# Minibinder substitutions against an Aquimarina sugar ABC transporter ATPase

The target was a protein from Aquimarina annotated as a sugar ABC transporter ATPase, possibly a single domain of it.

Target sequence: MSDTYISIVPTKIEKGKAAMLAEKFKSKLITDKIISKDCTPSENVASILVNNDDKFKSLENNKLEIVTNRKVFENGGNGLVEITCSKCDFDIIESNWMDAVEEWYYDSGKDDFRCPNCSNQTSITEYLFNPQWGFSELGFTFWNWPEFTEKFVSEIENLLGSKVGIVYGRI

Starting minibinder, 84 residues: SIIISKSPKSYRFQLAVLIEPVEDLIAQAERRGDEEALRELREQLAILQGYHDAMSAGLAGLLDPEEVRAALKRAAAVVERLRQ

Computed backbone of the complex, before any changes:
Amino acid sequence: MSDTYISIVPTKIEKGKAAMLAEKFKSKLITDKIISKDCTPSENVASILVNNDDKFKSLENNKLEIVTNRKVFENGGNGLVEITCSKCDFDIIESNWMDAVEEWYYDSGKDDFRCPNCSNQTSITEYLFNPQWGFSELGFTFWNWPEFTEKFVSEIENLLGSKVGIVYGRI
Amino acid sequence: SIIISKSPKSYRFQLAVLIEPVEDLIAQAERRGDEEALRELREQLAILQGYHDAMSAGLAGLLDPEEVRAALKRAAAVVERLRQ
């Protein structure tokens, strides 16, 4: 029995605001009765799900986990299809790109990665990961939840003042 | 398949990432009472945590990178088998 998760990860947040945004997010979901105070799904949860179904409420592990520390939101250690340069679309999957991820994760200031094709040098976080990853100090991980509607995702983007990445994972 | 890079420069990150599914599988094994899986997973967790702690304490130079890579591979194989 594998656990799965969906992480909603804002792509840009103002430094020092993770805790405030996390509380804003949690309060909205409680007010809308999507979650209870203990971060488990509540009576209106089906309304934000593509399948419009709340049967997952009976699972033992179905909590929202709120992350307010620096984290790489990834797919559970599962393989990537590609990582492409935002300037030239060159796939860097065969490179030592993970070294730059290490630098980002530990906040060393040395997370730049030079594209071997076009020489563009940017943070590894500006490369396009497929499947999607998230690099942030804030994220919302929904354990064993079904997929969210686009309407819900848009509402969360408006609430947080940031575009979000949707990161799917499996353990 | 779990990604394991050949480059030692990212081993601390790789250890941190792999610990999460190991811990989740431990919680699953506890719920179903699978003592054999628990013993195996706890052994892997102790090894991964030990390397991660040593690297976080600045002691990476005292570690054999081939042994760390082998530990990552062993733990990944256990995770792959048990999450089926």

The target site included a helical face bearing Met98, Asp99, Val101, Glu102, Tyr105 and Tyr106. Strands contributed Asp3, Lys71, Val72, Trp143, Arg170 and Ile171, while loops supplied Glu60, Glu74, Gly76, Gly77 and Asn78, among others. The binder met the site mainly through its N-terminal loop and first helix.

Nothing was tested at the bench: all structures and effects on binding were computed. Each round made one substitution in the binder and compared it with the reference, meaning the best design so far.

## Round 1: Arg12Met

With the starting design as the reference, Arg12Met sharply lowered predicted affinity. Arg12, in the binder's first helix, had formed a salt bridge with target Glu102 and had hydrogen-bonded to and packed against Tyr106. The variant could not be placed reliably, but the loss of arginine's charge and side-chain donors was a likely cause.

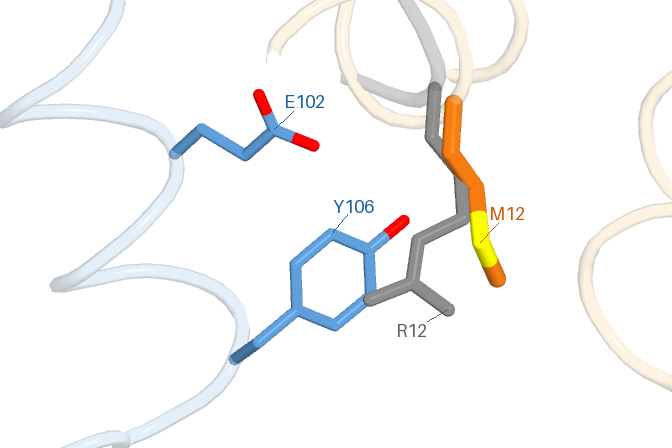
Arg12Met beside target Glu102 and Tyr106, with the old side chain gray, the new one orange and target residues blue. In every panel, a dashed line is a polar contact in that particular model; a bond that most other predictions lack is treated as absent in the text.

## Round 2: Arg12Tyr

Arg12Tyr left the binder's modelled hold on the target looser. Its position on the target was again uncertain. Tyrosine offered a ring and a hydroxyl, which may have made it less damaging than methionine, but no positive charge for target Glu102.

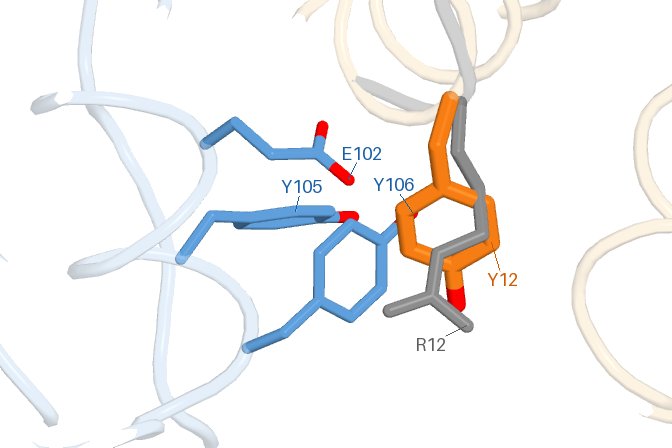
Arg12Tyr overlaid on the earlier pose, near target Glu102, Tyr105 and Tyr106.

## Round 3: Phe13His

Our model estimated that Phe13His greatly diminished binding. Phe13, in the first helix, had nestled among target Val72, Met98, Val101, Glu102 and Tyr105. No dependable pose emerged; histidine's smaller, more polar ring was probably a poor match for this largely hydrophobic patch.

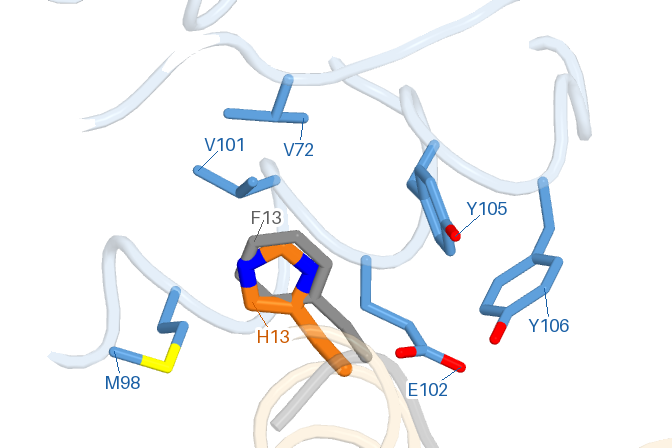
Phe13His overlaid on the earlier pose, among target Val72, Met98, Val101, Glu102, Tyr105 and Tyr106.

## Round 4: Ile2Lys

For Ile2Lys, the model expected binding to fall steeply. Ile2, in the binder's N-terminal loop, had rested against target Gly77. A charged side chain may have been unwelcome against that stretch of backbone, although the variant's pose was too uncertain to tell.

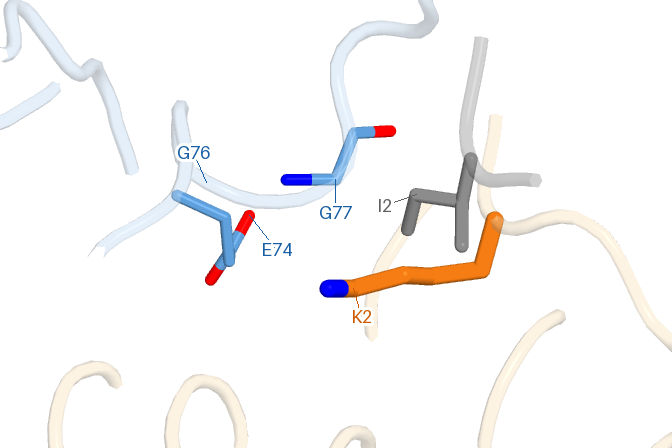
Ile2Lys near target Glu74, Gly76 and Gly77.

## Round 5: Lys9Gly

Against the reference, Lys9Gly markedly lowered computed affinity. Lys9, in the same loop, had lain against target Asp99. Glycine removed that side chain and may have made the loop more flexible, but without a reliable pose these effects could not be separated.

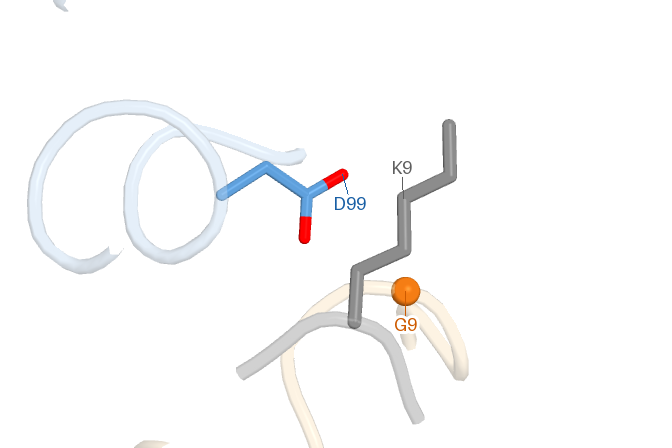
Lys9Gly beside target Asp99.

## Round 6: Arg31Lys

Arg31Lys left the predicted grip much looser. Arg31, farther along the first helix, had packed against target Glu60 and formed a salt bridge with it. The variant kept the charge yet could not be positioned with confidence, suggesting that arginine's reach or its broad guanidinium group mattered.

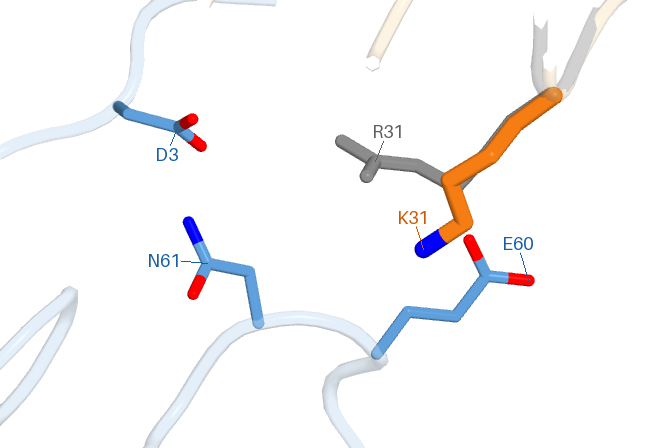
Arg31Lys overlaid on the earlier pose, near target Asp3, Glu60 and Asn61.

## Round 7: Arg83Leu

The model estimated that Arg83Leu diminished binding severely. Arg83, in the binder's third helix, had hydrogen-bonded to target Asn78 and the backbone of Arg170, and had leaned on Ile171. The new arrangement was unresolved, but leucine's side chain had no donors to sustain those bonds.

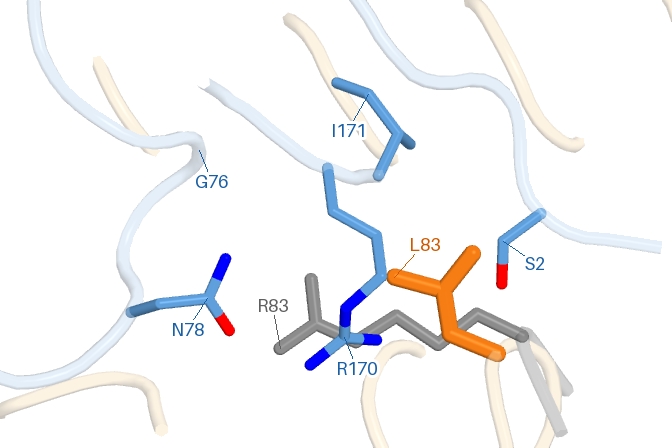
Arg83Leu overlaid on the earlier pose, near target Ser2, Gly76, Asn78, Arg170 and Ile171.

## Round 8: Ala16Phe

For Ala16Phe, binding was expected to fall. Ala16, in the first helix, had sat against target Tyr105. The model settled on no trustworthy pose, and a plausible reading was that a phenyl ring crowded a space suited to a methyl group.

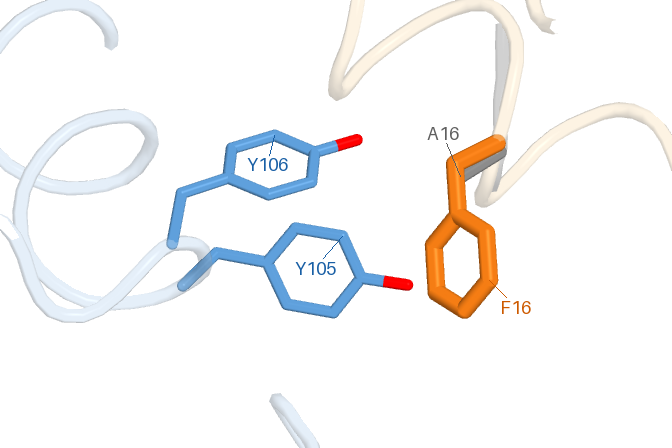
Ala16Phe overlaid on the earlier pose, beside target Tyr105 and Tyr106.

## Round 9: Ser7Gln

Relative to the reference, Ser7Gln greatly lowered predicted affinity. Ser7, in the N-terminal loop, had hydrogen-bonded to target Asp99. Glutamine could also donate a hydrogen bond but may have been too long to do so here; its placement remained uncertain.

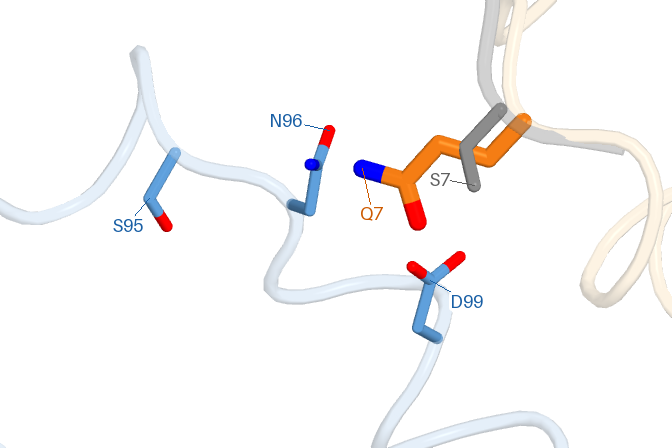
Ser7Gln overlaid on the earlier pose, near target Ser95, Asn96 and Asp99.

## Round 10: Phe13Tyr

Phe13Tyr left the modelled hold tighter, and this design became the reference. Tyrosine kept phenylalanine's packing against target Val72, Met98, Val101, Glu102 and Tyr105, along with its backbone hydrogen bond to Glu102. Elsewhere, binder Ser7 gained contact with target Asn96, while binder Gln28 and His52 lost hydrogen bonds to Asp3 and Tyr106, respectively. The added hydroxyl had no evident partner, so the contacts did not explain the gain.

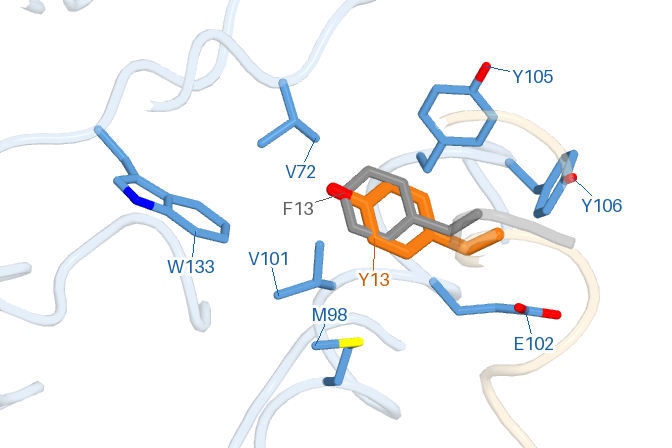
Phe13Tyr among target Val72, Met98, Val101, Glu102, Tyr105, Tyr106 and Trp133.

## Round 11: Asp24His

Our model estimated that Asp24His strongly boosted binding. Asp24, in the first helix, had touched target Ile171 but held its negative charge close to target Asp3. Histidine instead hydrogen-bonded to Asp3 and packed against Asp3, Trp143 and Ile171, and binder Gln28 regained its bond to Asp3. Trading repulsion for a hydrogen bond and broader packing probably accounted for the gain. The new reference carried Tyr13 and His24.

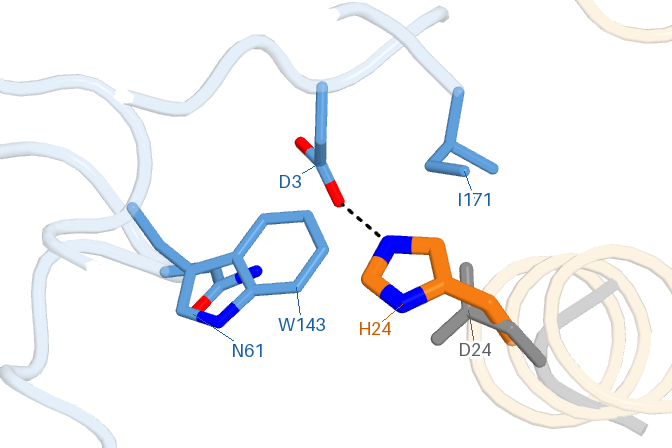
Asp24His near target Asp3, Asn61, Trp143 and Ile171.

## Round 12: Ala16Met

For Ala16Met, the model expected binding to drop. Methionine still touched target Tyr105, and binder Ser10 gained a hydrogen bond to Asp99. However, binder Arg12 lost backbone hydrogen bonds to target Glu102 and Tyr106, and binder Ile3 lost contact with Met98. As with phenylalanine, extra bulk seemed to disturb the neighboring fit.

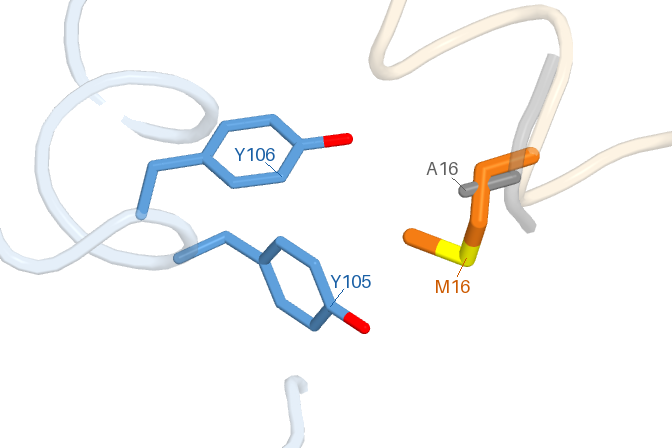
Ala16Met beside target Tyr105 and Tyr106.

## Round 13: His52Ser

His52Ser kept predicted affinity near baseline and was not carried forward. In the reference, His52 of the second helix only grazed target Tyr106, and serine made no consistent contact. There was apparently little to lose.

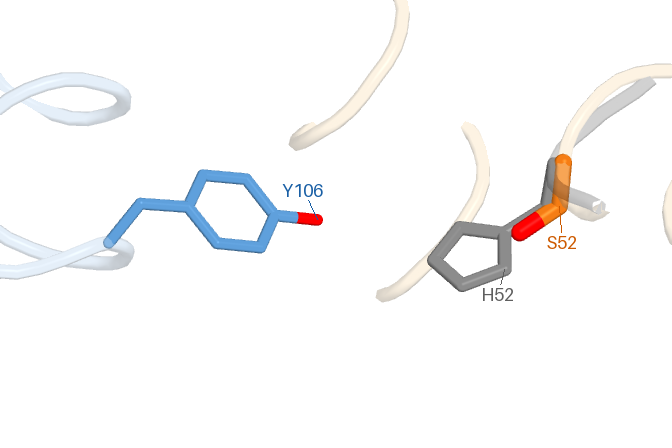
His52Ser near target Tyr106.

## Round 14: Arg83Asp

Arg83Asp left the computed hold looser. Aspartate kept a backbone hydrogen bond to target Ser2 and contact with Ile171, but lost arginine's bonds to Asn78 and the backbones of Gly76 and Arg170. Binder Arg12 also lost its backbone bond to Glu102. Those losses seemed to outweigh removing a positive charge from beside target Arg170.

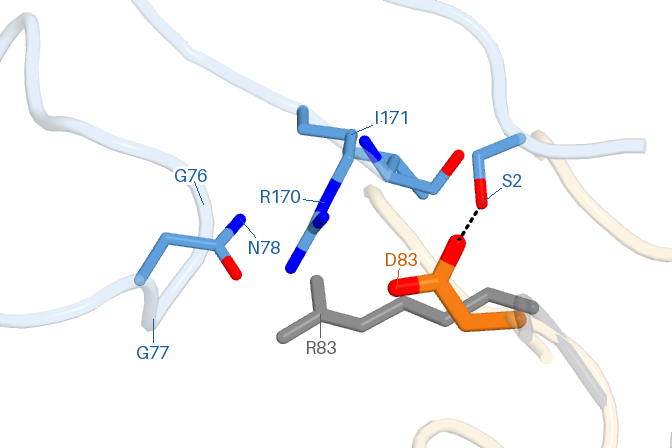
Arg83Asp near target Ser2, Gly76, Gly77, Asn78, Arg170 and Ile171.

## Round 15: Ile2Leu

The model estimated that Ile2Leu scarcely changed binding, so the reference stood. Ile2 had shared a backbone-to-backbone hydrogen bond with target Gly77, whereas leucine only brushed Gly76 and Gly77. Together with the lysine result, this suggested that staying aliphatic mattered more than the exact contact.

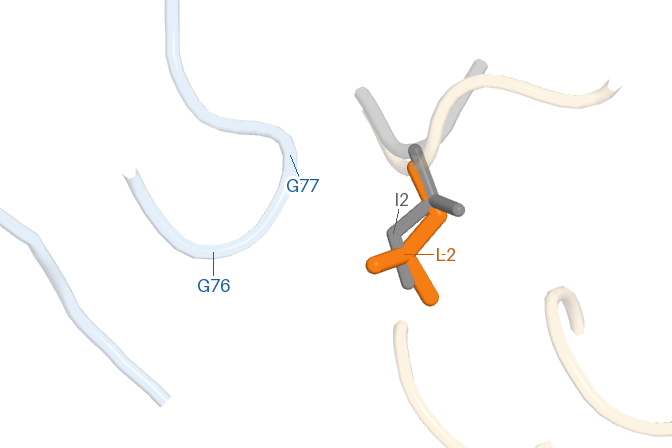
Ile2Leu beside target Gly76 and Gly77.

## Round 16: Ser7Leu

For Ser7Leu, binding was expected to fall sharply. Leucine still touched target Asn96 but gave up the hydrogen bond to Asp99. Binder Ile3 and Ser5 also lost contact with target Met98, and Arg12 lost its backbone bond to Glu102. Given the glutamine result, a short donor appeared to help seat this loop.

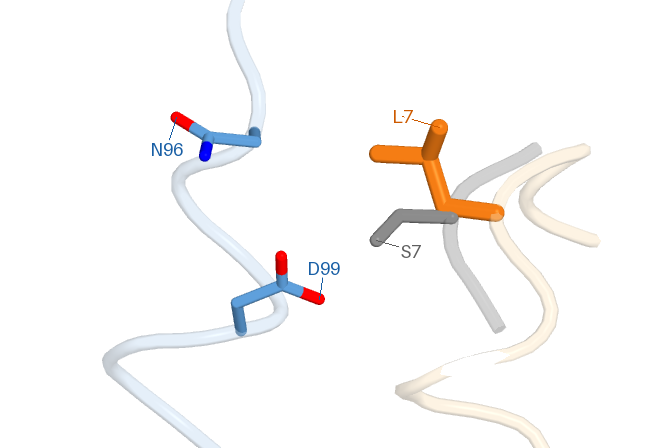
Ser7Leu beside target Asn96 and Asp99.

## Round 17: Tyr13Leu

Compared with the reference, Tyr13Leu substantially lowered modelled affinity. Leucine kept contact with target Val101, Glu102 and Tyr105 but no longer reached Val72 or Met98. Binder Arg12 exchanged its backbone bonds to Glu102 and Tyr106 for a side-chain bond to Tyr106, while binder Val17 and Leu25 picked up target Glu74 and Ile171. The patch seemed to need a large aromatic ring, beyond hydrophobicity alone.

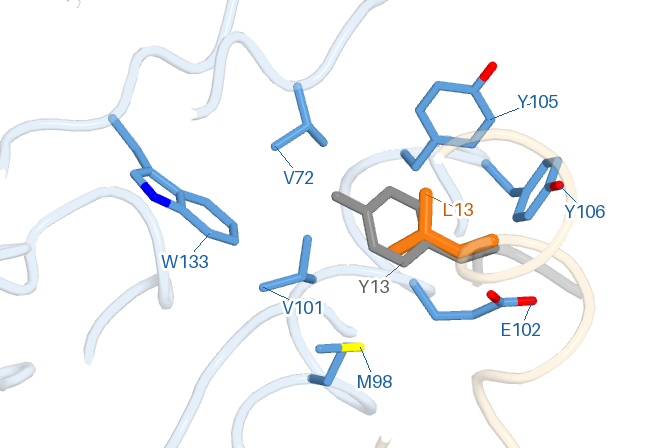
Tyr13Leu among target Val72, Met98, Val101, Glu102, Tyr105, Tyr106 and Trp133.

## Round 18: Pro21Tyr

Pro21Tyr left the predicted hold tighter and was kept. Pro21, in the first helix, had touched only target Ile171. Tyrosine retained that contact, spread across Glu74, Gly76 and Gly77, and hydrogen-bonded to Glu74 and the backbone of Gly77. Binder Arg31 gained a salt bridge with target Asp3, while binder Ser1 lost a backbone bond to Gly77. The added packing and polar contacts probably drove the gain, and removing proline may also have steadied the helix.

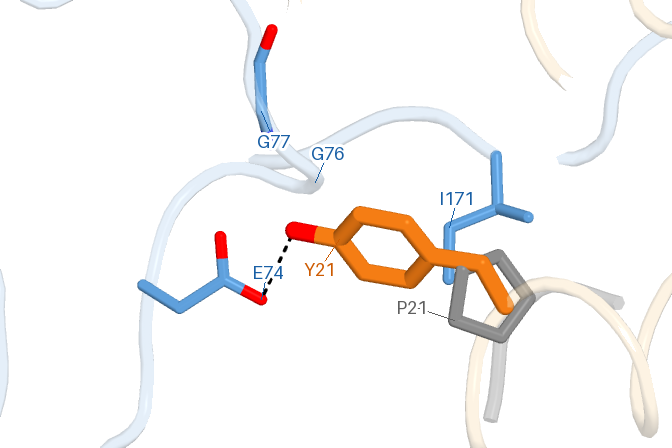
Pro21Tyr beside target Glu74, Gly76, Gly77 and Ile171.

## The final design

The best design combined Phe13Tyr, Asp24His and Pro21Tyr. It was predicted to bind far better than the start, with a confidently modelled interface.

Final sequence: SIIISKSPKSYRYQLAVLIEYVEHLIAQAERRGDEEALRELREQLAILQGYHDAMSAGLAGLLDPEEVRAALKRAAAVVERLRQ

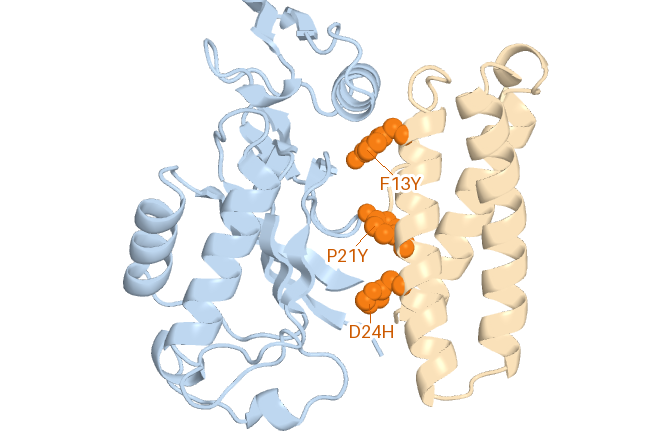
The final complex, with the target pale blue, the binder pale orange and the side chains that differ from the start as orange spheres.

## What the predictions favored

On the target's helical face, the predictions favored a large aromatic at binder position 13, with tyrosine ahead of phenylalanine. Around it, they preferred Arg12 by target Glu102 and Tyr106, a small Ala16 against Tyr105, and Ser7 and Lys9 by Asp99.

Toward target Ile171, they favored rings that could both pack and hydrogen-bond: binder Tyr21 reaching Glu74 and Gly77, and His24 reaching Asp3. Arginine was preferred at binder position 31, facing target Asp3 and Glu60, and at 83, bonding to Asn78 and nearby backbone. Position 2 accepted isoleucine or leucine, and position 52 seemed to matter little.

The predictions argued against an acid beside target Asp3, extra bulk at binder positions 7 and 16, histidine or leucine at 13, lysine at 2, glycine at 9, and every replacement tried for the arginines at 12, 31 and 83.